# Minibinder mutations against the ribonuclease P protein component

The target was the protein component of ribonuclease P, the enzyme that trims precursor tRNAs, from Rhodospirillaceae. Its binding site spanned helices, strands and loops, with hydrophobic patches set among many arginines and lysines.

Target sequence: MSAPQSQDVPAAGLDRRPVVRLKRRGDFLRVAGARTKWVTPGFILQAAPNPATRGAPANADAATLPAPRLGFTVSRKVGKAVIRNRARRRLRAAADEVFPTVARPGWDYVLIGRRDTKDLDFARLLADMHTALDRLASGGGRGGRGGGGRRHGTRRPSS

Starting minibinder, 64 residues: DIMYGIILTVLYVYPQDFDENNFRLLEVYQISEDGYRVLYEYKEDGVYYDKEVYFDLNDFEYDQ

This is the structural model for those sequences.
């Protein structure tokens, strides 16, 4: 719990929210299984409702919902440890910039590293992360196929 | 299905330019506590080819 502060609600200028870490493997697997995702060259963003919102009214006030939660995953298939650590660090840095203003209360998210996470242009990671969150928020639980996101998953695969 | 979403995650991370619209799952075998063998078809130039992938859930590092 954060220390008591006079920041009970938006001060002038910025409307940043705390983002809680998602840490349990079962939560990562649940979010992956929801099949709500946006794929970019630098990461995959997955989303699912926080289980604590089950039974909440459809028009529940955002202030009554739990903080958004965010987890990070990088597969060993992405590379050796130094590569994975770099990917993780870059995703964290981008997320620290984007999630507090864009992530939705009541939702769980997972950012997953890909082969290019380690060296894709950082400005591109940021822009893609904004787009991913906006797309999941507007199409929200529609099982985001990624089709509306600029061909992120529509590049012609070789196999 | 939770496993289907995990399989798609693996395929987007690991191989080249994966497109899930060309993917059709055939079989999933659990081969160890956290390891899986997945058989699937993948369409390339209008033709489906049989493919497989192996993964272990421990290959993912869940960063704290």
């Amino acid at each position: 719990m954060s220390a008591p502060q006079s920041q009970d609600v938006p001060a002038a200028g910025l409307d940043r929210r705390p983002v809680v870490r998602l840490k349990r493997r079962g939560d990562f697997l649940r979010v992956a299984g929801a099949r709500t995702k946006w794929v970019t060259p630098g990461f995959i963003l997955q989303a699912a409702p926080n289980p604590a919102t089950r039974g909440a009214p459809a028009n529940a006030d955002a202030a009554t919902l739990p903080a958004p939660r965010l987890g990070f995953t990088v597969s060993r298939k992405v590379g050796k440890a130094v590569i994975r650590n770099r990917a993780r660090r870059r995703l964290r840095a981008a997320a620290d910039e984007v999630f507090p203003t864009v992530a939705r209360p009541g939702w769980d998210y997972v950012l997953i590293g890909r082969r290019d996470t380690k060296d894709l242009d950082f400005a591109r990671l940021l822009a893609d992360m904004h787009t991913a969150l906006d797309r999941l928020a507007s199409g929200g639980g529609r099982g985001g196929r990624g089709g509306g996101g600029r061909r992120h998953g529509t590049r012609r695969p070789s196999s | 299905d939770i496993m289907y979403g995990i399989i798609l995650t693996v395929l987007y991370v690991y191989p080249q330019d994966f497109d899930e619209n060309n993917f059709r799952l055939l079989e999933v075998y659990q081969i160890s506590e956290d390891g899986y063998r997945v058989l699937y078809e993948y369409k390339e130039d209008g033709v489906y080819y049989d493919k497989e992938v192996y993964f272990d859930l421990n290959d993912f590092e869940y960063d704290q």

All structures and outcomes here were computed, and none was confirmed by experiment. Each variant was made from the running best, initially the starting design, and compared with it.

## F60E

F60E greatly reduced predicted binding. The binder's F60, in its C-terminal loop, had rested against target T73 and S75, and with glutamate there the complex could not be modelled reliably. Even on this basic target, a negative charge apparently could not replace the ring's packing.

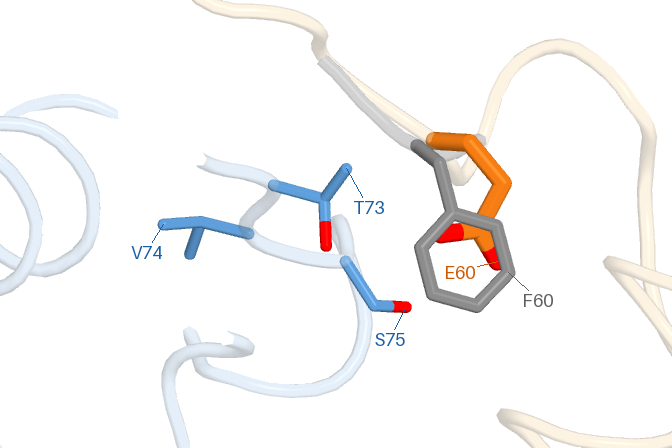
F60E beside target T73, V74 and S75, with the old side chain gray, the new one orange and target residues blue. Dashes in these pictures mark polar contacts in a single prediction; the description keeps to bonds found in a majority of the models.

## D34N/K51R

D34N/K51R left predicted binding essentially unchanged. At binder loop position 34, a salt bridge to target R25 became a hydrogen bond, suggesting that a neutral polar partner could serve. Binder strand position 51 had no lasting target contact in either form. Neither mutation was kept.

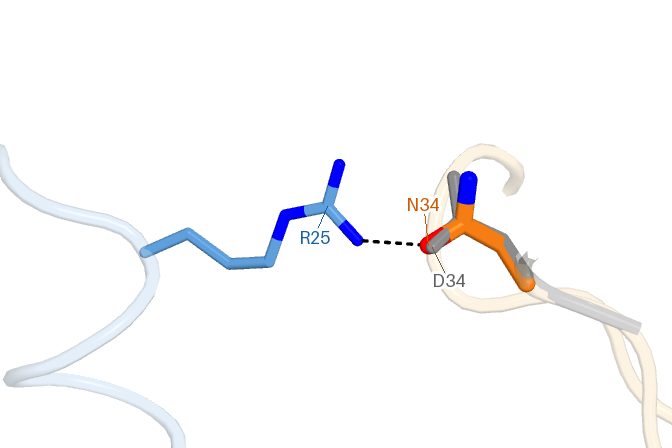
D34N beside target R25.

## V13A/D17M

V13A/D17M was a poorer predicted binder. Position 13, in the binder's first helix, only grazed target residues including I44, V78 and I112, both before and after, while loop position 17 made no stable contact. Alanine may have filled that hydrophobic space less well, but the contacts did not explain the decline.

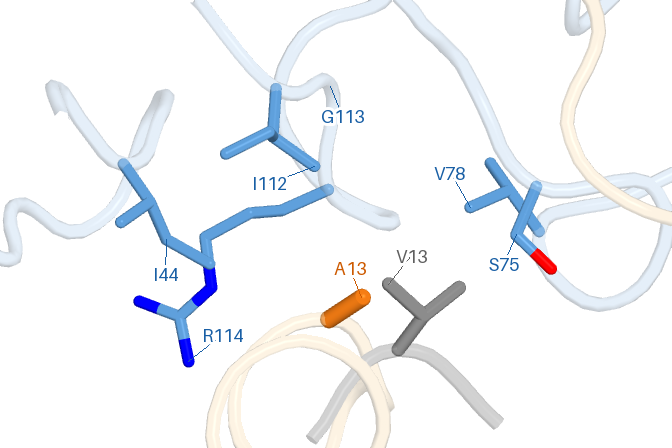
V13A near target I44, V78 and I112.

## E20Q/F60R

E20Q/F60R was predicted to impair binding severely, and no dependable placement emerged. Binder loop residue E20 had formed a salt bridge with target K37, and F60 had lain against target T73 and S75. Removing an acid and adding an arginine probably suited the positive surface poorly, although losing the ring may have been enough, as F60E suggested.

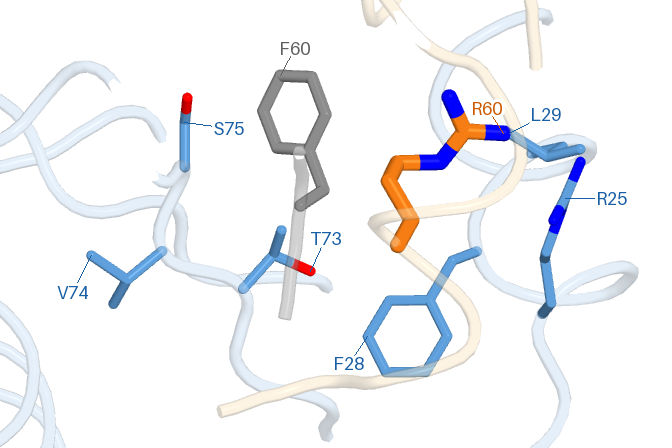
F60R laid onto the earlier design's pose, near target R25, F28, T73 and S75.

## D63G

D63G greatly improved predicted binding and became the running best. Near the binder's C-terminus, D63 had made a backbone hydrogen bond with target F72, packed against F72 and R88, and formed a salt bridge with R92. Glycine instead paired its backbone with target K23. Binder Q64 now lay against target R88, while binder E61 lost its backbone bond to target V74. Glycine's flexibility plausibly let the tail settle into an arrangement worth more than the contacts surrendered.

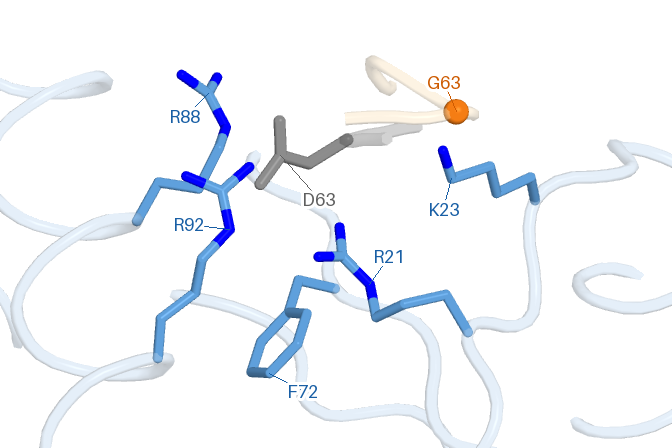
D63G among target R21, K23, F72, R88 and R92.

## D17Q

With D17Q, predicted binding stayed about the same, and the mutation was not retained. Neither side chain at this binder loop position engaged the target consistently, which probably explained why its charge mattered little.

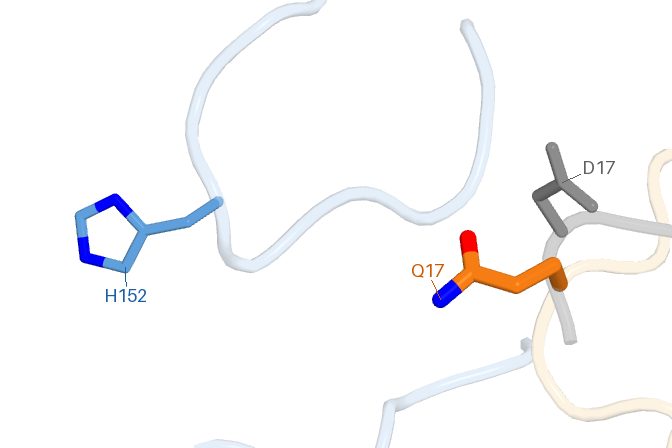
D17Q shown with target H152.

## N58G/Y62W

N58G/Y62W reduced predicted binding. In the binder's C-terminal loop, glycine gave up the hydrogen bond from N58 to target R25. Tryptophan preserved Y62's packing against target R25 and F28 and also reached L29 and T73. The lost bond, a looser backbone or the bulkier ring could each have been responsible.

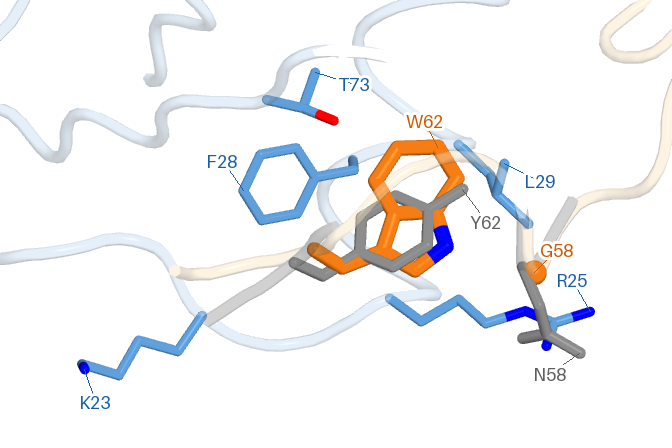
Y62W and N58G near target R25, F28, L29 and T73.

## F18L/L57A

F18L/L57A was a much poorer predicted binder and could not be positioned with confidence. Binder loop residue L57 had packed against R25 and L29 on a target helix, which alanine was probably too short to reproduce. Binder F18, in another loop, had no persistent target contact but might have supported the binder's fold.

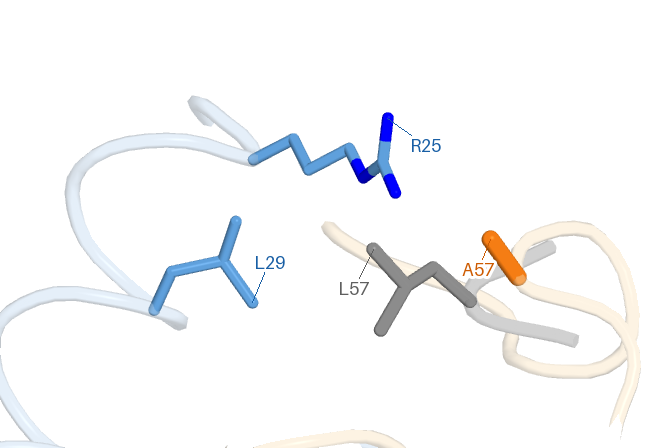
L57A beside target R25 and L29.

## I2R/P15F

I2R/P15F was predicted to improve binding substantially, and both mutations joined D63G in the running best. In the binder's first helix, arginine kept I2's contact with target G33 and added packing against R30. Position 15, just past that helix, only brushed target R114 as either residue.

Nearby, binder Y12 gained packing against target R114, and binder Y14 and Q16 gained hydrogen bonds to target R115. Packing was lost between binder Y12 and target K37, and between binder F60 and target T73. Removing proline may have freed the helix end to meet the target loop, but neither mutation was tested alone.

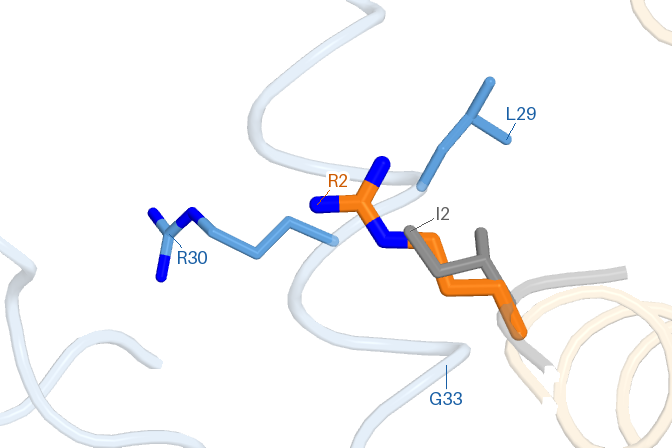
I2R beside target L29, R30 and G33.

## L57E

Predicted binding was sharply reduced by L57E. The binder's leucine had packed against target R25 and L29, whereas glutamate formed a salt bridge with R25 instead. This position appeared to need hydrophobic bulk more than a complementary charge, consistent with the variant containing L57A.

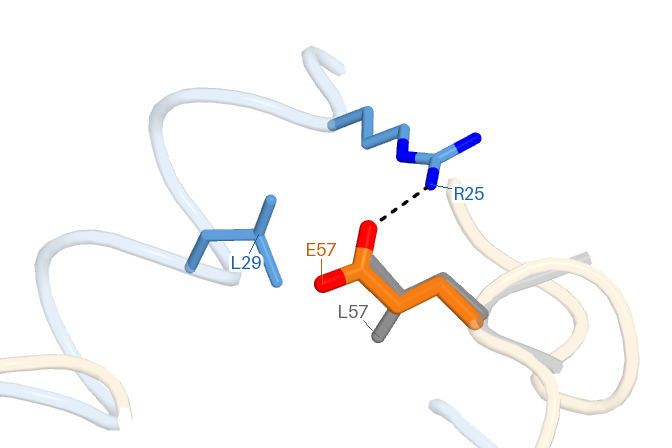
L57E beside target R25 and L29.

## T9Y/Y12F

T9Y/Y12F made a far poorer predicted binder. In the binder's first helix, tyrosine at position 9 still touched target I112 and added A32, but lost threonine's hydrogen bond to Q46. Binder F12 kept its packing against target V39 and I44 and its backbone bond to R114, while trading R114 packing for K37. Binder Q16 lost hydrogen bonds to the backbone of target R115 and D116. A large ring at position 9 may have shifted the helix, though the missing hydroxyl at 12 could also have mattered.

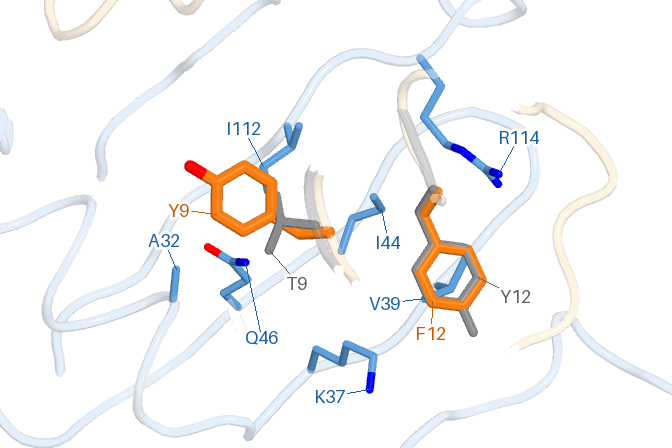
Y12F and T9Y near target V39, I44, Q46, I112 and R114.

## R24Y

R24Y had no appreciable effect on predicted binding and was set aside. This position in the binder's first strand made no sustained target contact before or after. A backbone hydrogen bond appeared between binder N58 and target R76, without evident benefit.

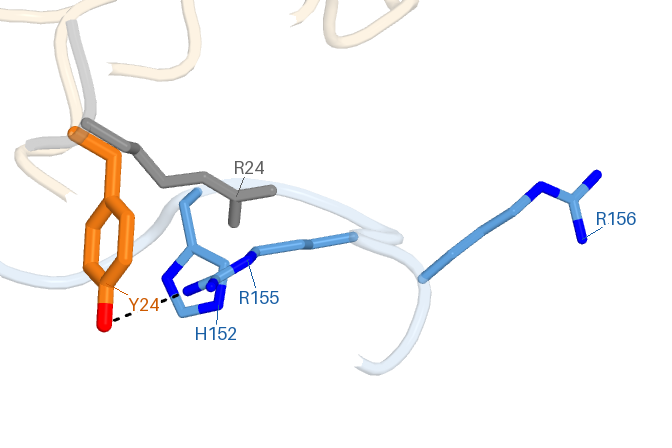
R24Y shown with target H152, R155 and R156.

## Y14W/Y62V

Y14W/Y62V was predicted to impair binding. At the end of the binder's first helix, tryptophan still lay against target K77, but the backbone hydrogen bond to R115 disappeared. In the tail, valine still touched target R25 and F28, while binder E61 lost a backbone bond to target V74, present again in the running best, and gained a salt bridge with R76. The lost backbone bonds may have outweighed that gain, but neither mutation could be singled out.

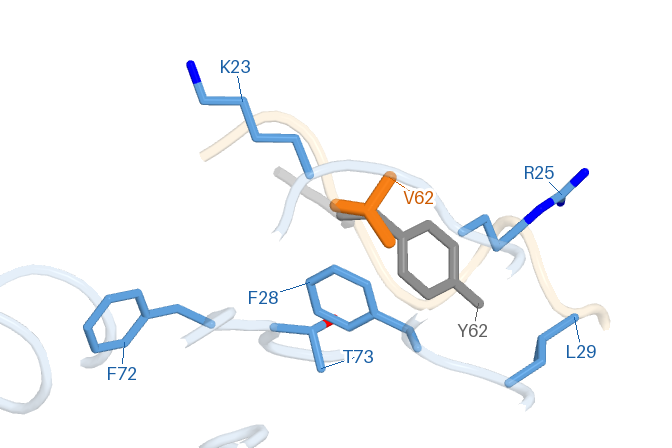
Y62V near target R25, F28 and T73.

## K43W

Predicted binding was effectively unchanged by K43W, which was not carried forward. Neither residue at this position in the binder's second strand held a target contact. The backbone bond between binder G63 and target K23, which came and went among the models, reappeared.

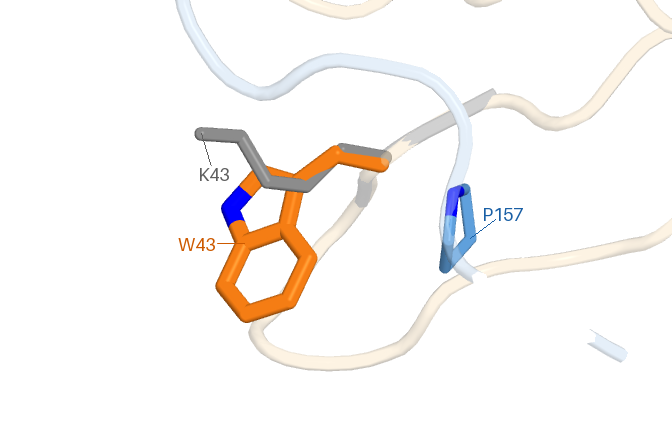
K43W shown with target P157.

## Y4R

Y4R neither improved nor reduced predicted binding noticeably, so tyrosine stayed. Both side chains packed from the binder's first helix against target R35, although arginine brought like charges together, and binder R2 lost contact with target R30. Arginine's long aliphatic portion may have preserved enough packing to compensate.

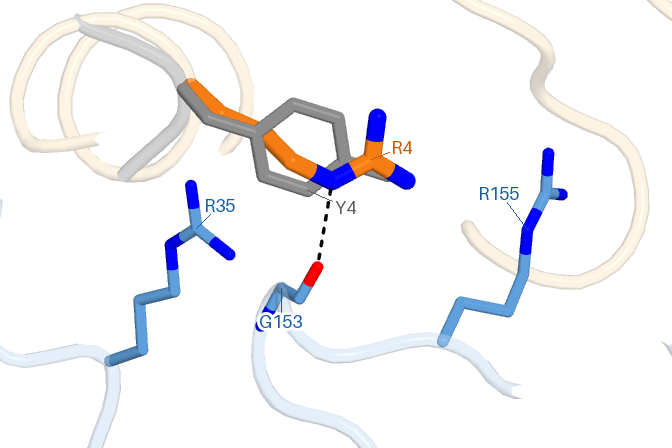
Y4R near target R35, G153 and R155.

## R2Q/Y12V

R2Q/Y12V reduced predicted binding. In the binder's first helix, glutamine touched target L29 and G33 in place of R30 and G33. Valine still reached target V39 and I44 but lost both the packing and the backbone bond with R114. Binder T9, Y14 and Q16 also lost contacts with target I112, R115 and P41, respectively. The smaller residue at 12 plausibly loosened this region, though R2Q may have contributed.

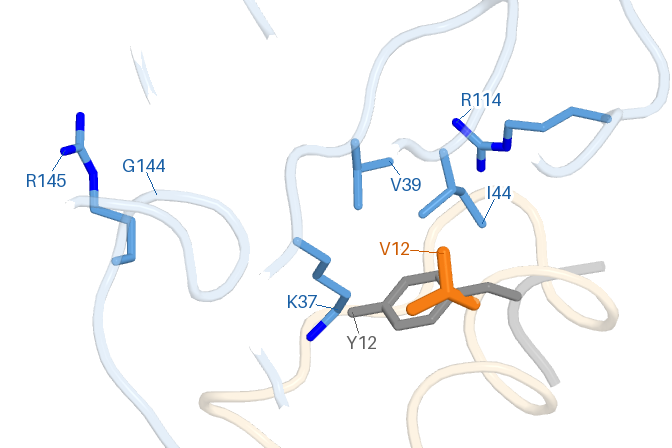
Y12V near target K37, V39, I44 and R114.

## The design with I2R/P15F/D63G

The overall best carried I2R/P15F/D63G. It was a far better predicted binder than the starting design, with a confidently modelled interface.

Final sequence: DRMYGIILTVLYVYFQDFDENNFRLLEVYQISEDGYRVLYEYKEDGVYYDKEVYFDLNDFEYGQ

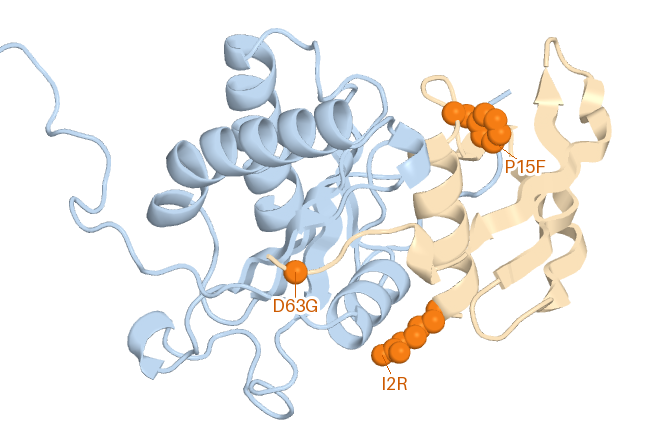
The whole final complex, with the target pale blue, the binder pale orange and the I2R/P15F/D63G positions as orange spheres.

## What the predictions favored

The predictions favored a binder that gripped with its first helix and its C-terminal loop. On the helix, they favored a small polar residue at 9 for target Q46, and tyrosine at 12 against target V39, I44 and R114. Binder Y14 and Q16 supplied hydrogen bonds to the target loop around R115. Binder R2 and F15 helped as a pair, and the preferences at 9, 12 and 14 likewise rested on paired mutations.

In the binder's C-terminal loop, single mutations supported a hydrophobic residue such as leucine at 57, phenylalanine at 60 and flexible glycine at 63. Alongside these, N58 hydrogen-bonded to target R25, Y62 covered target R25 and F28, and E61 formed salt bridges with target R84 and R88.

Mutations confined to positions outside the interface offered little. The changes to avoid were charged replacements at binder positions 57 and 60, even where a salt bridge could form, and, less certainly, a bulky residue at 9 or smaller ones at 12 and 57.